Student: The target is a helical hairpin domain-containing protein from Lactococcus.

Target sequence: MSKKKSIDDLVSALNFLSDNQVTNGEQFELLASKFDDMIAEIKSQLVTAEDKIIQLNLVLKTLSGASSDDEITKSKAKEKLQQMNIDPDTSVDLLEKQAEALVIEKNIIEDKLSEVINDLRLYENIKHTSDKERENDTVRNNEVKR

Starting minibinder: SEEEREERKERIKEILRELIEALKEELEGADPEDRRFIRVIIFASEVGIDEDPEGLAPVILEMLREYRAR

This is the structural model for those sequences.
Amino acid sequence: MSKKKSIDDLVSALNFLSDNQVTNGEQFELLASKFDDMIAEIKSQLVTAEDKIIQLNLVLKTLSGASSDDEITKSKAKEKLQQMNIDPDTSVDLLEKQAEALVIEKNIIEDKLSEVINDLRLYENIKHTSDKERENDTVRNNEVKR
Amino acid sequence: SEEEREERKERIKEILRELIEALKEELEGADPEDRRFIRVIIFASEVGIDEDPEGLAPVILEMLREYRAR
Repeated sequence: MSKKKSIDDLVSALNFLSDNQVTNGEQFELLASKFDDMIAEIKSQLVTAEDKIIQLNLVLKTLSGASSDDEITKSKAKEKLQQMNIDPDTSVDLLEKQAEALVIEKNIIEDKLSEVINDLRLYENIKHTSDKERENDTVRNNEVKR
Repeated sequence: SEEEREERKERIKEILRELIEALKEELEGADPEDRRFIRVIIFASEVGIDEDPEGLAPVILEMLREYRAR
């Protein structure tokens, strides 16, 4: 192979170097576990984003709906903002913009999660085609649904 | 021999590196369905190349076979 740019040439070279090697189920499982780790991390990010959105929307409803004389309710809303590491004196308008930004972030995280789940499904279909019927199909299907 | 095994291992890693680059170039021109397939192959290669390139190679070959058969 004098030119290593072609995928066909690289496949031929790799095939030659891998002669007599059998596909290892452990390598398929290792790679699947890397997908699982990514999915778990993305799910954690999604839960965090969802919680932030819920809490901020509760604060916004409280601040927008409270009468001028309900100082106890307003004080609790400001404490919640402080717990969220948000300046408790932030205006309602700026808080609304922050909530909108969090929704956009959540949607990006959801799209990324869907992408990685679909990548794992494709990977597991390839493994099923090339491998034994046994536990690999079942384990991978169960882990994708988690 | 051990020396021959290490030389083969390093050659496999080099081929995998070149394959990753070639696949990234193909990704630019691929339609959406092919892009996912190519991306999954790139990801698998990048994850495994430094840990066990010899065990990774037959996995990558199988994935490429499935991609080409479509």

Tutor: All structures and outcomes here come from computational prediction, not measurement.

Student: True or false: leucine in place of the binder's Glu18 is predicted to favor binding.

Tutor: False; predicted binding is about the same. Both side chains rest against target Leu10 from the binder's first helix, so a more hydrophobic one seems to add little. The starting design remains the running best.

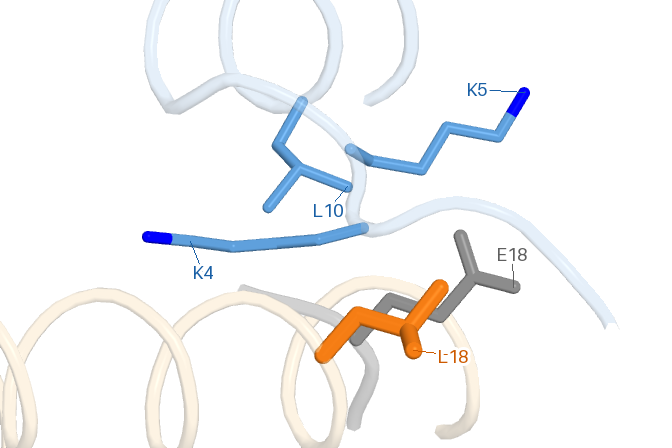
Leucine (orange) in place of Glu18 (gray), with target Lys4, Lys5 and Leu10 (blue). Throughout, dashed lines are the polar contacts of just the one model drawn; a bond that most other predictions lack is treated as absent in the text.

Student: Is serine in place of Leu19 likely to strengthen binding?

Tutor: No, it is predicted to be neutral and is not kept. Serine still touches target Leu10. Nearby binder residues lose contact with target Ile7 and Leu10, but gains along the third helix may compensate.

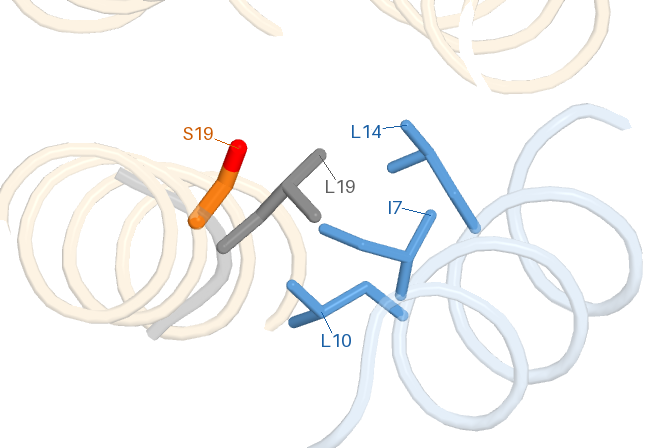
Serine in place of Leu19, with target Ile7, Leu10 and Leu14.

Student: Is the target expected to be bound less tightly with glutamine in place of Lys24?

Tutor: No, more tightly, making this the running best. Neither residue touches the target steadily, so no direct contact explains the gain. Elsewhere, binder Ile15, Val40 and Glu51 pick up target Leu17, Phe35 and Lys34, respectively.

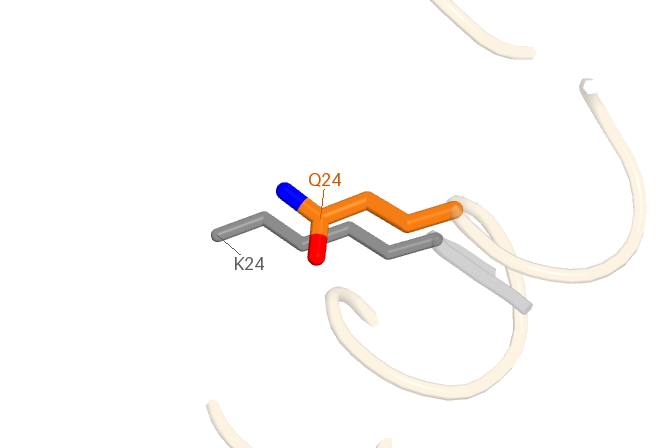
Glutamine in place of Lys24, with no target residue close enough to draw.

Student: With arginine in place of Glu25, does predicted binding go down?

Tutor: No, it stays level, and glutamate stays. This first-helix position trades a salt bridge with target Lys4 for packing against target Lys3, suggesting that the bridge is dispensable.

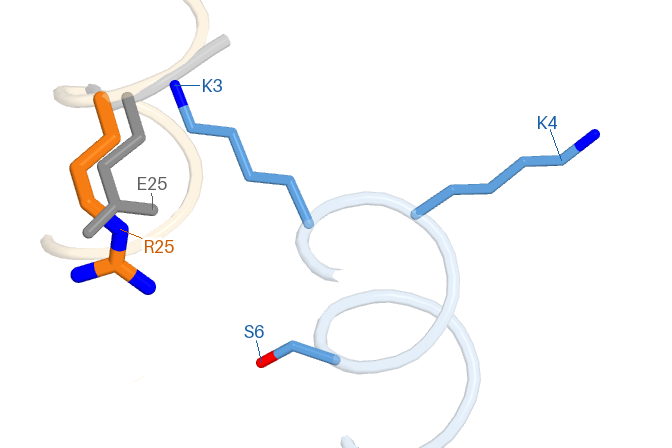
Arginine in place of Glu25, with target Lys3, Lys4 and Ser6.

Student: Which direction does computed binding move with valine in place of Ile15?

Tutor: It stays flat, so isoleucine remains. The shorter valine no longer reaches target Leu17 but still covers Leu10, Ala13 and Leu14, which appears sufficient.

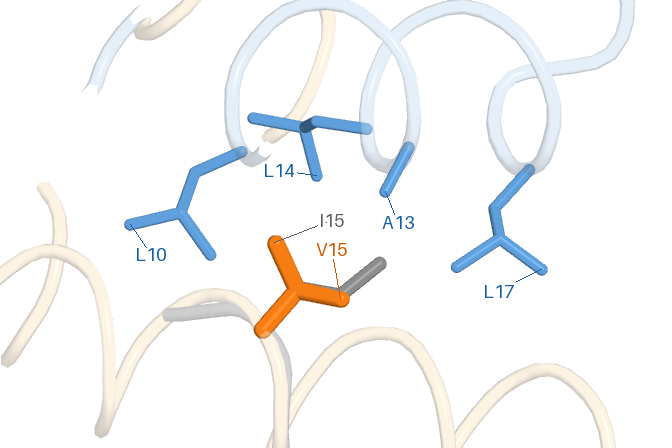
Valine in place of Ile15, with target Leu10, Ala13, Leu14 and Leu17.

Student: How would proline in place of Ala22 affect the modelled interaction?

Tutor: Hardly at all, and it is set aside. Proline often disrupts helices, yet here it sits against target Ile7 as alanine does.

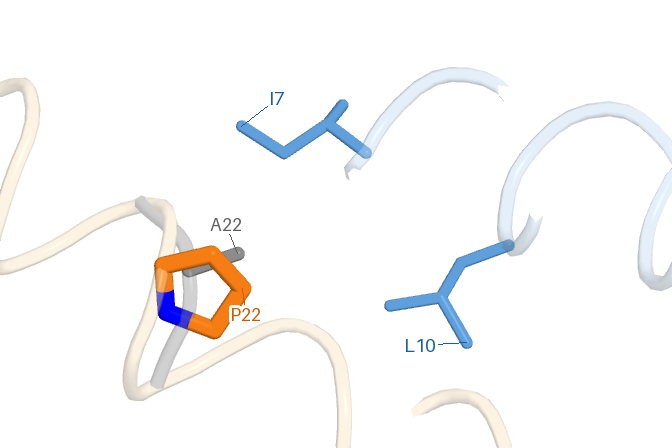
Proline in place of Ala22, with target Ile7 and Leu10.

Student: True or false: valine in place of Gly55 would favor binding.

Tutor: True, by prediction, and it joins Gln24 in the running best. Glycine, in the third helix, only grazes target Gln27, whereas valine packs against it. Binder Leu56 loses that contact, while Val59 gains target Tyr123. The added side chain plausibly fills unused space.

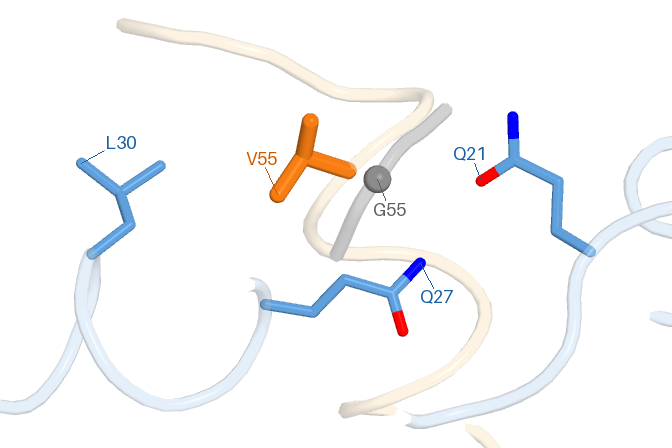
Valine in place of Gly55, with target Gln21, Gln27 and Leu30.

Student: With Val55 present, is valine in place of Ile15 likely to strengthen binding?

Tutor: No, it is again predicted neutral and left out. As before, it loses target Leu17 while holding the rest of that hydrophobic patch.

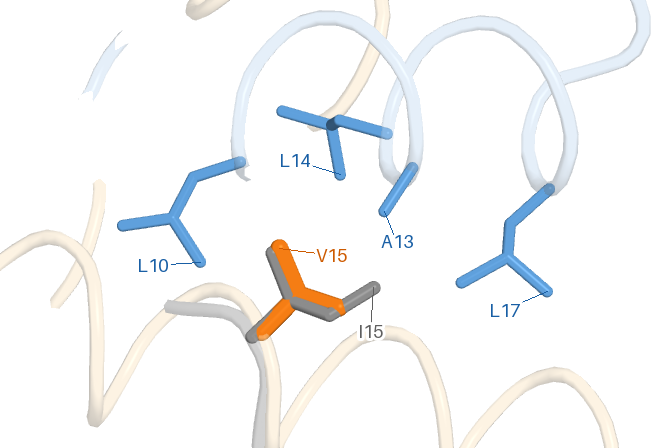
Valine in place of Ile15, with target Leu10, Ala13, Leu14 and Leu17.

Student: Is a looser hold on the target predicted with leucine in place of Arg36?

Tutor: Yes, far looser, so arginine stays. From the second helix, arginine forms a salt bridge with target Asp119 and a hydrogen bond to the backbone of target Glu115. Leucine preserves the packing on target Asn118, Asp119 and Leu122 but makes neither polar bond, which probably explains the loss.

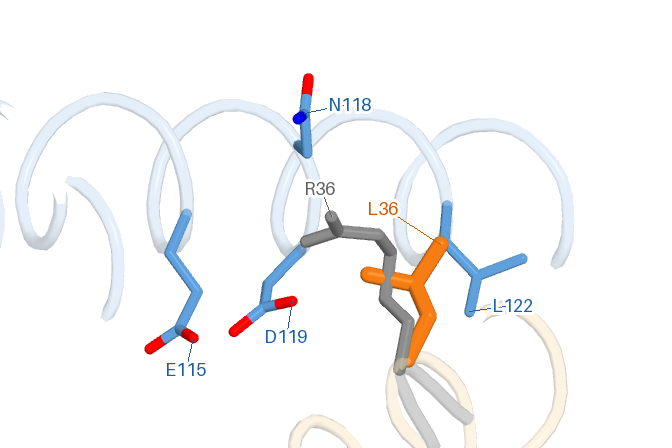
Leucine in place of Arg36, with target Glu115, Asn118, Asp119 and Leu122.

Student: Does predicted binding drop with tryptophan in place of Arg36?

Tutor: Yes, steeply, and it is discarded. Of arginine's partners on the target, only Leu122 remains. Bulk apparently cannot substitute for positive charge beside these acidic residues.

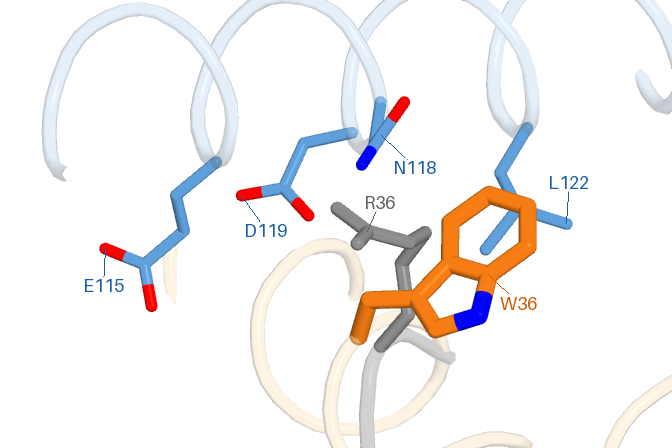
Tryptophan in place of Arg36, with target Glu115, Asn118, Asp119 and Leu122.

Student: Which way does modelled binding move with leucine in place of Arg11?

Tutor: Neither way, so the running best stands. This first-helix arginine simply lies against target Leu17, and leucine does likewise, so the charge seems unimportant.

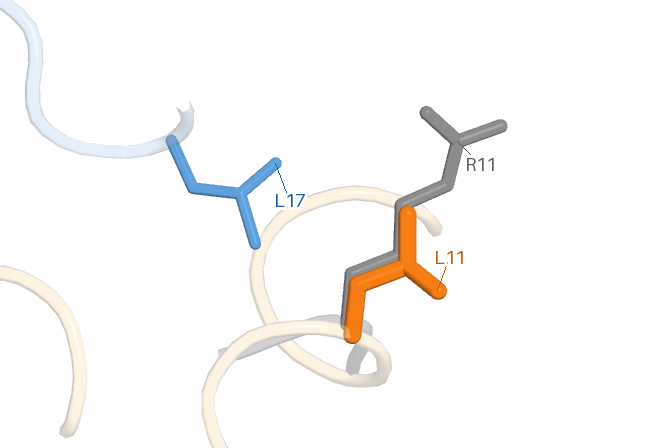
Leucine in place of Arg11, with target Leu17.

Student: How would alanine in place of Val40 affect the interaction?

Tutor: It is predicted to weaken it greatly, so valine stays. Valine packs from the second helix against target Asp119 and Tyr123, while alanine only brushes Asp119 and Leu122. The smaller side chain probably leaves a gap.

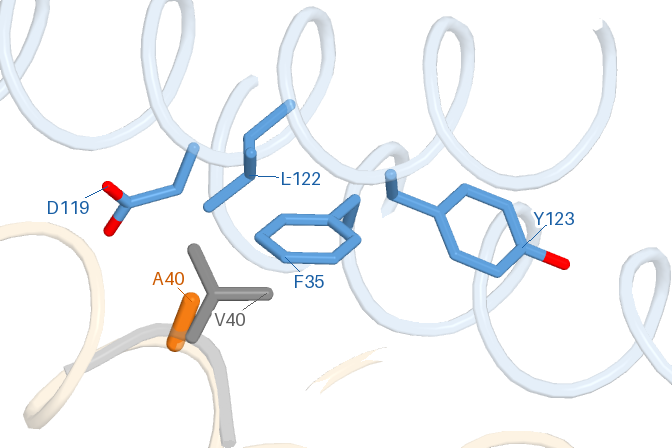
Alanine in place of Val40, with target Phe35, Asp119, Leu122 and Tyr123.

Student: True or false: tryptophan in place of Ala44 would favor binding.

Tutor: False; predicted binding is far weaker, and alanine stays. Tryptophan keeps alanine's contact with target Leu31 and adds Phe35 and Tyr123, but binder Arg36 loses its bonds to target Glu115 and Asp119. The large ring may wedge the second helix out of position.

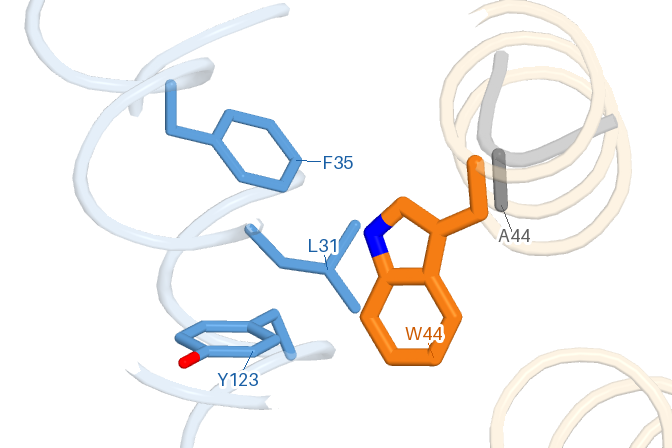
Tryptophan in place of Ala44, with target Leu31, Phe35 and Tyr123.

Student: Is phenylalanine in place of Arg36 likely to strengthen binding?

Tutor: No, it is expected to weaken it sharply and is dropped. The ring meets target Asp119, Leu122 and Ile126 but, like leucine and tryptophan, lacks arginine's salt bridge and hydrogen bond, the likely common cause.

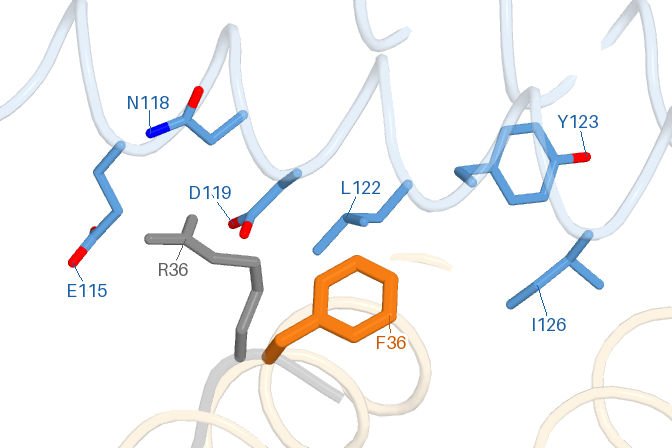
Phenylalanine in place of Arg36, with target Glu115, Asn118, Asp119, Leu122, Tyr123 and Ile126.

Student: Does the prediction show looser binding with glutamine in place of Glu66?

Tutor: No, tighter, and this becomes the running best. The third-helix glutamate sits near target Glu133, a like charge. Neutral glutamine keeps the contact with target Thr129, packs on target Ile126 and hydrogen-bonds to its backbone. Both the new bond and reduced repulsion may help.

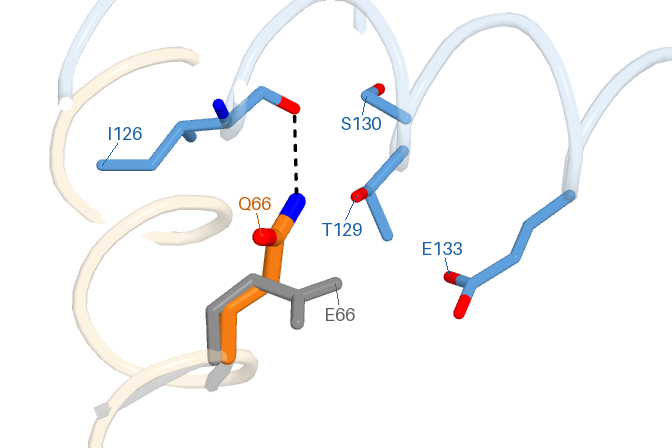
Glutamine in place of Glu66, with target Ile126, Thr129, Ser130 and Glu133.

Student: Does computed binding fall with glutamine in place of Phe43?

Tutor: Yes, it falls, so phenylalanine stays. Its ring reaches from the second helix across target Leu31, Lys34, Phe35 and Met38, whereas glutamine retains only Phe35. A polar side chain seems a poor cover for this mostly hydrophobic surface.

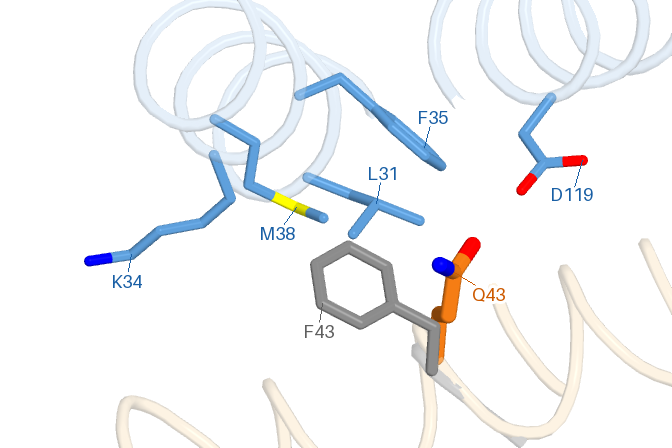
Glutamine in place of Phe43, with target Leu31, Lys34, Phe35, Met38 and Asp119.

Student: Where does predicted binding go with alanine in place of Arg11?

Tutor: It holds steady, and the change is not adopted. Even alanine touches target Leu17, suggesting that length matters as little as charge here.

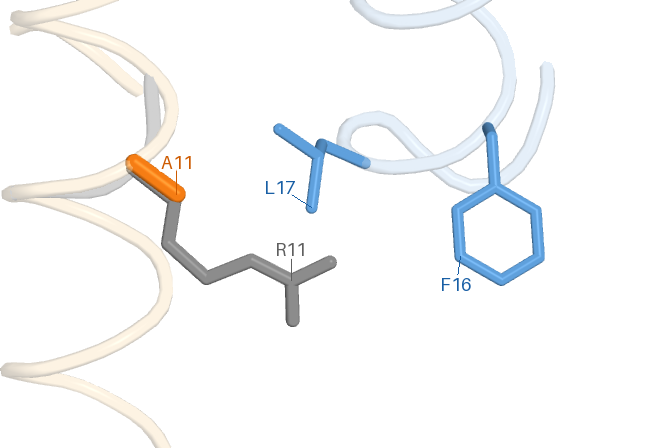
Alanine in place of Arg11, with target Phe16 and Leu17.

Student: How would alanine in place of Glu4 affect the interaction?

Tutor: No real difference is predicted, so glutamate remains. Neither residue, near the start of the first helix, makes lasting contact with the target.

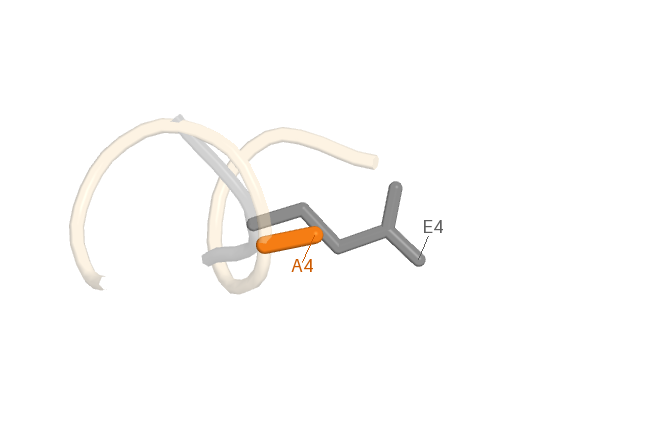
Alanine in place of Glu4, with no target residue close enough to draw.

Student: Which design is best overall?

Tutor: The one carrying Gln24, Val55 and Gln66. It is predicted to bind far better than the start, with a confidently modelled interface.

Its sequence: SEEEREERKERIKEILRELIEALQEELEGADPEDRRFIRVIIFASEVGIDEDPEVLAPVILEMLRQYRAR

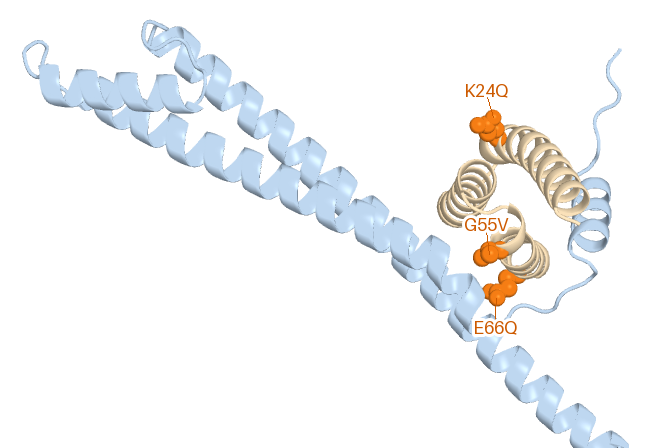
The final complex, with the target pale blue, the binder pale orange and the changed side chains as orange spheres.

Student: What does this target want from a binder?

Tutor: The predictions favor a closely fitted second helix: Arg36 for polar bonds with target Glu115 and Asp119, Val40 filling the space by target Tyr123, a large hydrophobic ring at 43 over target Phe35 and its neighbors, and a small residue at 44 against target Leu31.

On the third helix, they favor valine over glycine at 55, facing target Gln27, and a neutral hydrogen-bond donor at 66, near target Ile126 and Glu133. The first helix covers the target's hydrophobic stretch from Ile7 to Leu17 and tolerates the individual changes tried there. Its Gln24 helps for reasons that remain unclear.

The predictions argue against a hydrophobic replacement at 36, shrinking 40, a polar side chain at 43, bulk at 44 and negative charge at 66.